Scientist: The site on this MxaD family protein from Gammaproteobacteria mixes valines, prolines and exposed backbone with several lysines. How does a binder cover the greasy parts while accommodating the polar ones?

The target is: MARHTILLDTTVDLPVERVFDVFADHRRFGKLLGAPIKKVDASPVPGDPNGVGSVRHIGVGPVSFQEEVTRFERPELIEYKVIQGGPIKNHAGRIEFKALEQGCQVTYRVAFDPKVPMTGGVIEKALRDALGKALKKLPKVA

The starting 63-residue minibinder is: NKEKEKRRIRPLLPKVAPRAERIMNRLRRSDDDDDDDDDDEEELRWLFKIKGILSEMLEELSQ

Colleague: Nothing here comes from an experiment; the structures and all changes in binding are computed. At the start, the binder's first helix lays Leu12, Lys15 and Val16 against target Pro62. Its second helix meets target Val60 and Val63 and the helix around Val122.

Scientist: What does R19S do in the first helix?

Colleague: It is predicted to weaken binding greatly. Binder Arg19 rests against target Val60, and with serine the binder has no reliable placement. Serine probably lacks the reach of arginine's long hydrocarbon stem.

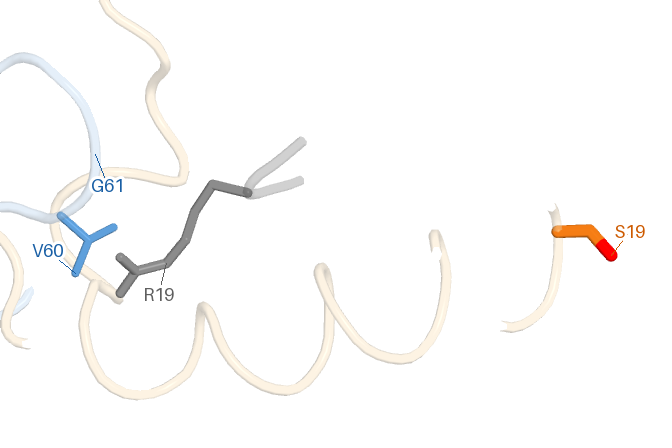
R19S is overlaid on the earlier pose, with the old side chain gray, the new one orange and target Val60 and Gly61 blue. These views use one predicted model apiece and draw its polar contacts as dashes; a bond that most other predictions lack is treated as absent in the text.

Scientist: And K49R, in the second helix?

Colleague: That is predicted to strengthen binding, and it becomes the baseline. Lysine only grazes target Leu33 and Gly34, whereas arginine hydrogen-bonds to the Leu33 backbone. The charge is unchanged, so the gain plausibly comes from the guanidinium group's reach and hydrogen-bonding geometry.

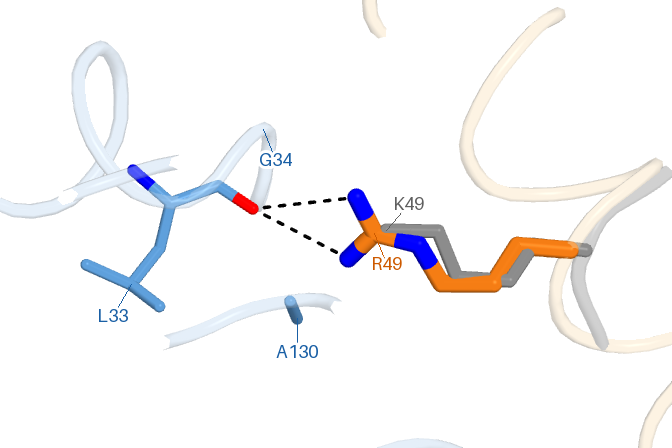
K49R is shown with target Leu33, Gly34 and Ala130.

Scientist: How does L12N fare?

Colleague: Predicted binding weakens sharply. Leucine in the first helix covers target Pro62, and the asparagine variant finds no dependable pose. A polar amide is probably a poor partner for that nonpolar ring.

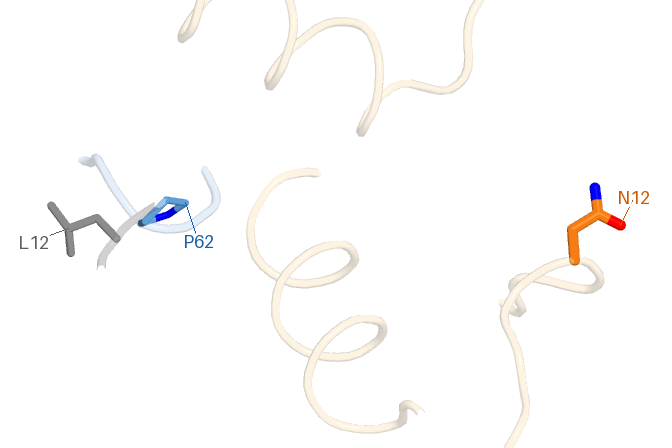
L12N is overlaid on the earlier pose beside target Pro62.

Scientist: What about reversing a first-helix charge with R8D?

Colleague: It is expected to weaken binding considerably. Arg8 brushes target Lys115 and Val116, while aspartate makes no lasting contact. Binder Leu61 gains target Val116, but binder Glu43 loses a salt bridge to target Lys38, so the cost may be indirect.

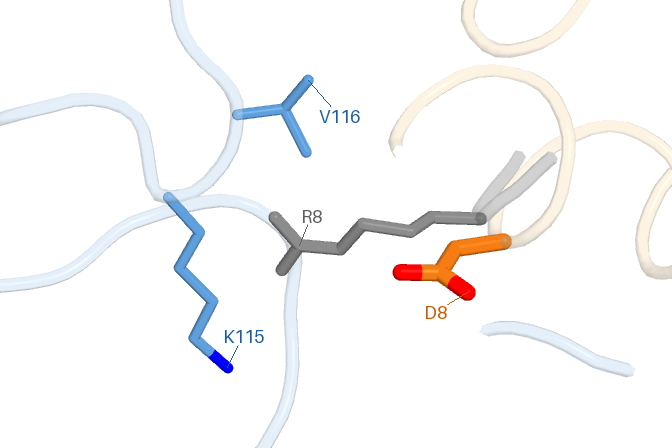
R8D appears with target Lys115 and Val116.

Scientist: What happens with E60V, near the end of the second helix?

Colleague: This step is predicted to strengthen binding, and it joins K49R in the baseline. Glutamate lies against target Val122; valine instead meets target Val116 and Thr119 as the pose shifts. A small nonpolar side chain probably suits that patch better than a carboxylate. Binder Glu42 also gains target Gly34 and a salt bridge to Lys137, while binder Glu5 and Ile9 leave target Val116.

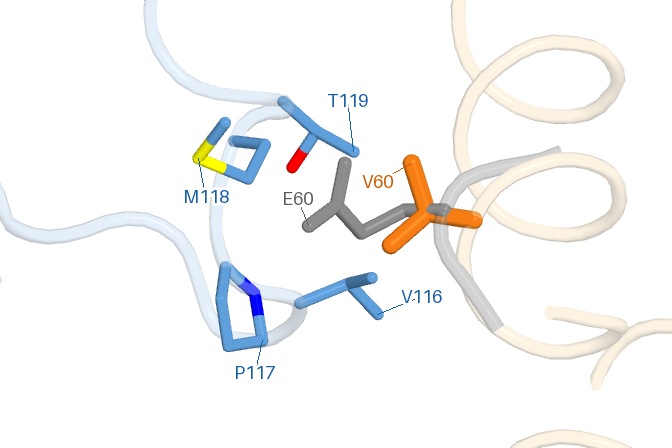
E60V is shown in the new pose with target Val116, Pro117, Met118 and Thr119.

Scientist: And M57F, a turn earlier?

Colleague: The model has it weakening binding heavily. In the shifted baseline, Met57 nestles among target Pro87, Val116 and Thr119. Phenylalanine yields no trustworthy pose, perhaps because a rigid ring cannot follow methionine's flexible path.

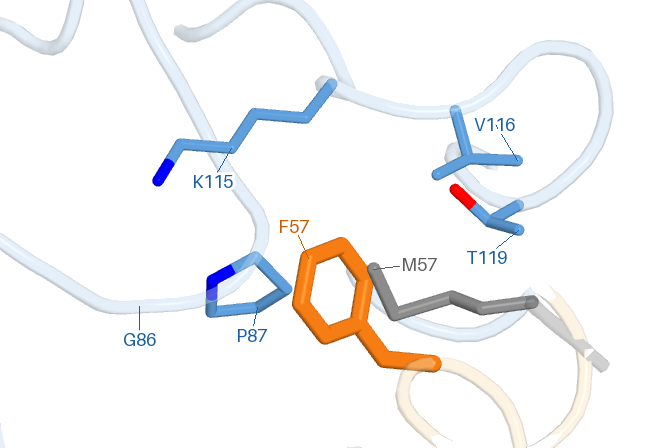
M57F is drawn among target Pro87, Val116 and Thr119.

Scientist: What does E43Q do in the same helix?

Colleague: Much weaker binding is predicted. Glutamate skims target Gly34 and Pro36, whereas glutamine settles against Pro36 and Val60 in a different pose. Removing the charge may favor another arrangement, but the local contacts don't explain the loss.

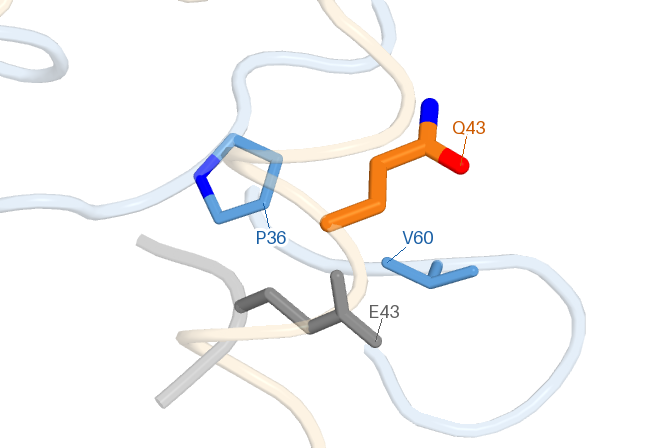
E43Q is shown in the new pose with target Pro36 and Val60.

Scientist: And next door, E42L?

Colleague: It is predicted to weaken binding markedly. Leucine covers target Gly34, Ala35 and Pro36 but cannot keep glutamate's salt bridge to Lys137. The pose shifts, and binder Leu12 and Lys15 leave target Pro62. The new packing apparently fails to repay those losses.

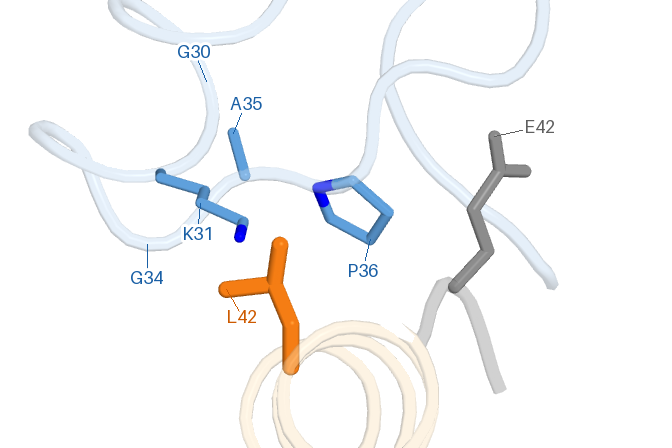
E42L is shown in the new pose with target Gly34, Ala35 and Pro36.

Scientist: How about D39N, early in the second helix?

Colleague: Computed binding weakens a great deal. Aspartate's salt bridge to target Lys31 becomes a hydrogen bond from a neutral amide, probably a weaker attraction. Despite new contacts elsewhere, the bridge from binder Glu42 to target Lys137 also goes, as does the packing of binder Leu12 and Val16 against target Pro62.

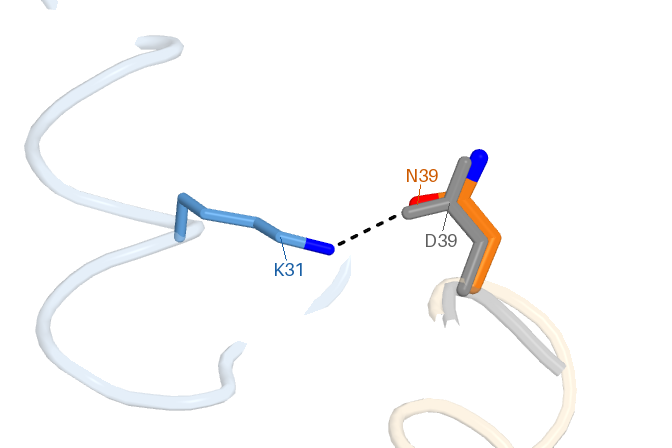
D39N is shown in the new pose beside target Lys31.

Scientist: What comes of M57L?

Colleague: A large weakening is predicted. Leucine keeps target Thr119 but trades Pro87 and Val116 for Val122 and Ile123. The pose moves, and binder Trp46 loses its hydrogen bond to the backbone of target Leu33. Hydrophobicity alone seems insufficient here; methionine's unbranched shape may matter.

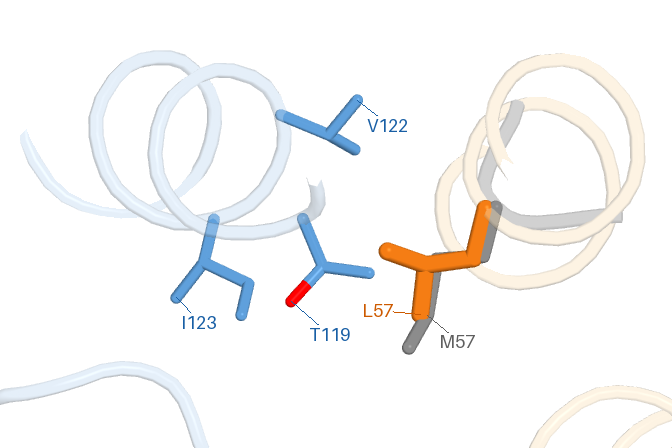
M57L is shown in the new pose with target Thr119, Val122 and Ile123.

Scientist: And D38E?

Colleague: Predicted binding is essentially unchanged, so the baseline keeps Asp38. That second-helix residue has no persistent target contact, and the longer glutamate only just reaches target Lys137, probably too loosely to matter.

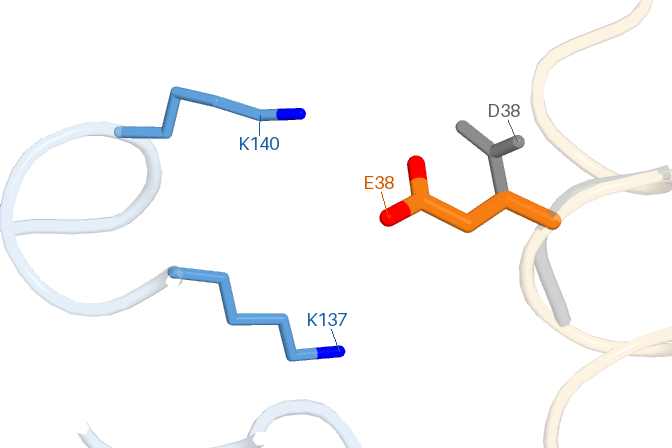
D38E appears with target Lys137 and Lys140.

Scientist: What about I50M, midway along that helix?

Colleague: It is expected to weaken binding substantially. Isoleucine spans target Val60 and Val63, while methionine keeps only Val63. The pose shifts, taking binder Leu12 and Val16 off target Pro62. The compact, branched isoleucine likely fits these strand residues better.

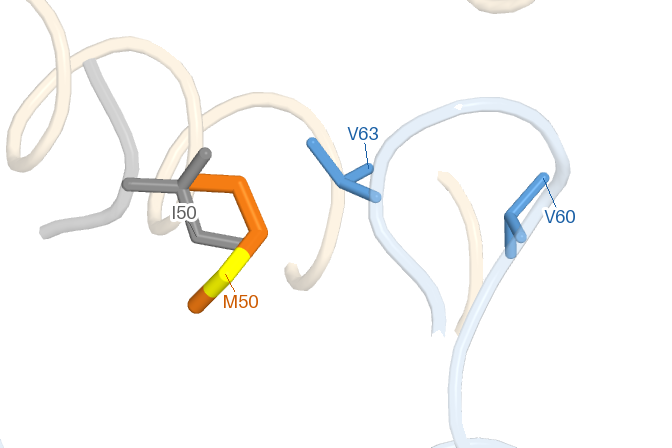
I50M is drawn with target Val60 and Val63.

Scientist: Does L12I change anything?

Colleague: Yes, it is predicted to weaken binding severely. Leucine's contact with target Pro62 gives way to an uncertain pose. Taken with L12N, this suggests that the position depends on leucine's shape as well as its nonpolar character.

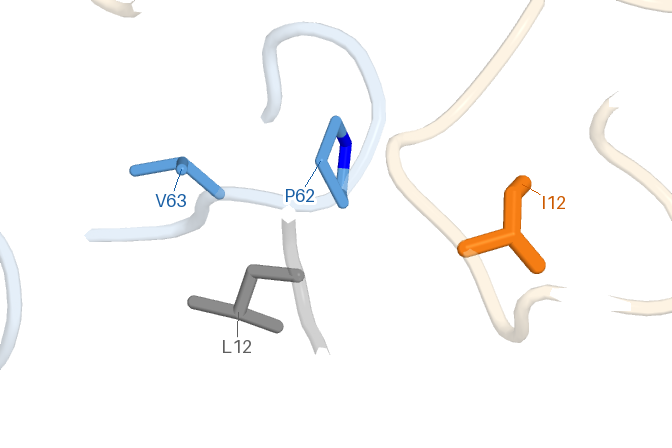
L12I is overlaid on the earlier pose with target Pro62 and Val63.

Scientist: And E5K, early in the first helix?

Colleague: Modelled binding is far weaker. Glu5 has no stable target contact in the baseline, yet lysine leaves the binder without a convincing placement. Repulsion from target Lys115 is conceivable, but the contacts don't settle it.

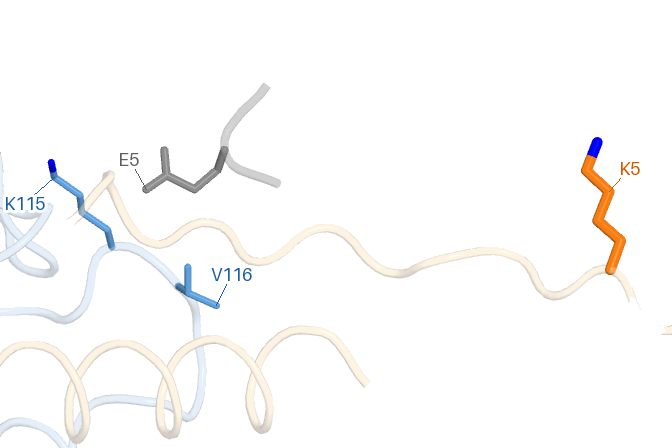
E5K is overlaid on the earlier pose with target Lys115 and Val116.

Scientist: What does the same swap do as E42K?

Colleague: That mutation is predicted to weaken binding greatly, with no reliable pose. It puts a positive charge where glutamate pairs with target Lys137. Since leucine also fares poorly, the negative charge is probably what counts.

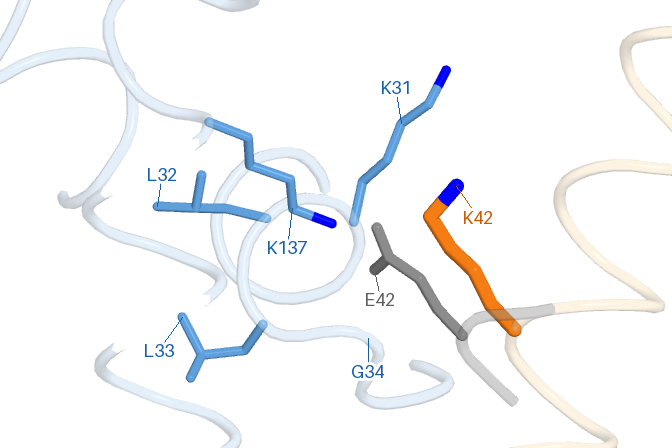
E42K appears with target Lys31, Gly34 and Lys137.

Scientist: How does M57H do?

Colleague: Binding is expected to weaken steeply, and no clear pose emerges. Histidine brings a polar ring to methionine's place among target Pro87, Val116 and Thr119. Like phenylalanine and leucine, it lacks the slender, flexible chain this spot seems to prefer.

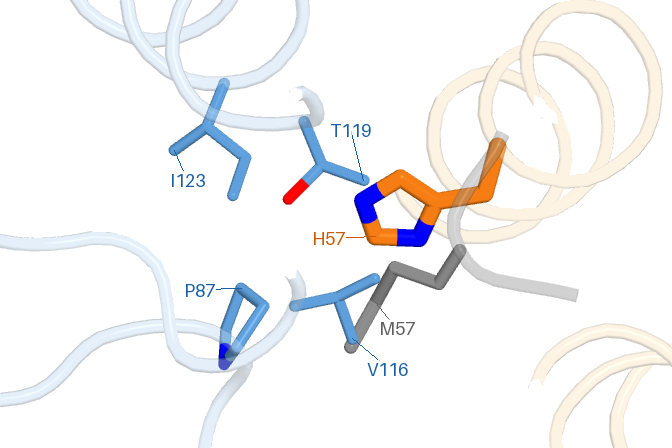
M57H is drawn with target Pro87, Val116, Thr119 and Ile123.

Scientist: And R49F?

Colleague: The prediction is much weaker binding. In the current baseline, Arg49 lies along target Ala126 and Ala130 and forms a salt bridge with Asp129, despite nearby Lys133. Phenylalanine gives no settled pose, plausibly because it offers neither charge nor side-chain hydrogen bonds.

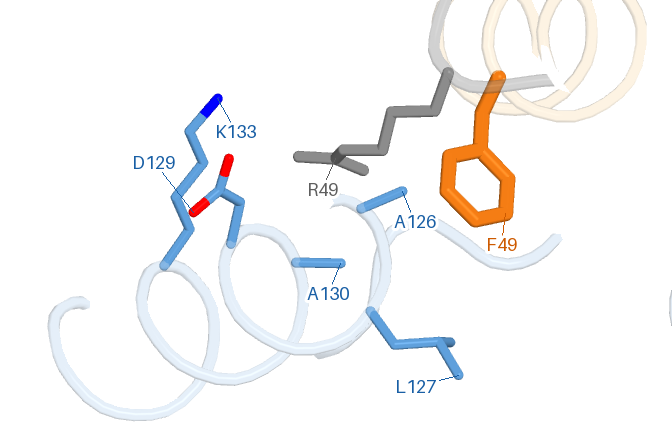
R49F is shown with target Ala126, Asp129, Ala130 and Lys133.

Scientist: What about L61W, near the binder's C-terminus?

Colleague: It is predicted to weaken binding by a wide margin. Leucine sits against target Val116, and the tryptophan variant cannot be placed with confidence. The indole may be too bulky there.

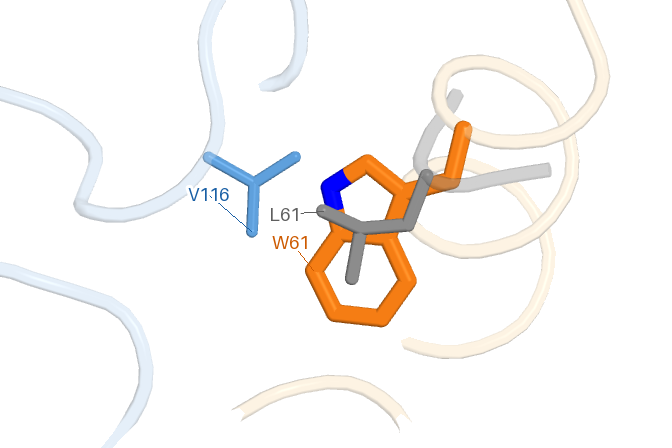
L61W is overlaid on the earlier pose beside target Val116.

Scientist: Which design comes out best overall?

Colleague: K49R/E60V, which has a confidently modelled interface and is predicted to bind far more strongly than the start.

Its sequence is: NKEKEKRRIRPLLPKVAPRAERIMNRLRRSDDDDDDDDDDEEELRWLFRIKGILSEMLEVLSQ

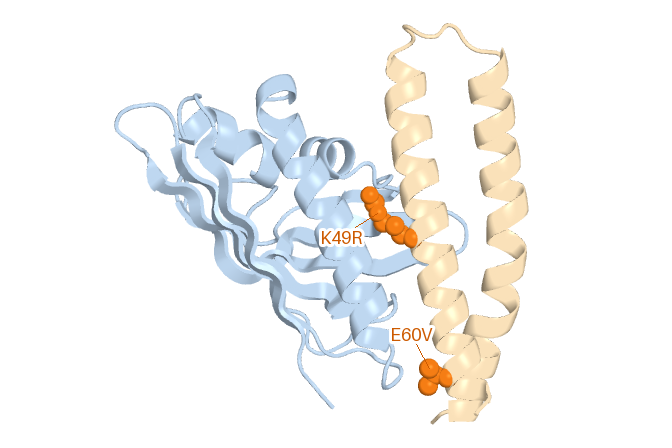
The whole final complex shows the target in pale blue and the binder in pale orange, with the K49R/E60V side chains as orange spheres.

Scientist: So what does this target want from a binder?

Colleague: The predictions favor closely fitted nonpolar side chains. Binder Leu12 and Val16 cover target Pro62, while binder Leu47, Ile50 and Leu54 cover the patch formed by target Val60 and Val63. Binder Met57, Val60 and Leu61 gather around target Val116. Binder Trp46 adds packing and a hydrogen bond to the target's Leu33 backbone, though no step tests it.

Around that core, they favor complementary charges: binder Asp39 for target Lys31, binder Glu42 for target Lys137, and binder Arg49 for target Asp129. They argue against removing those charges, reshaping binder positions 12, 50 or 57, or putting a bulky ring at 61. They also favor keeping binder Glu5, Arg8, Arg19 and Glu43, since a charged residue with little direct contact is not necessarily free to change.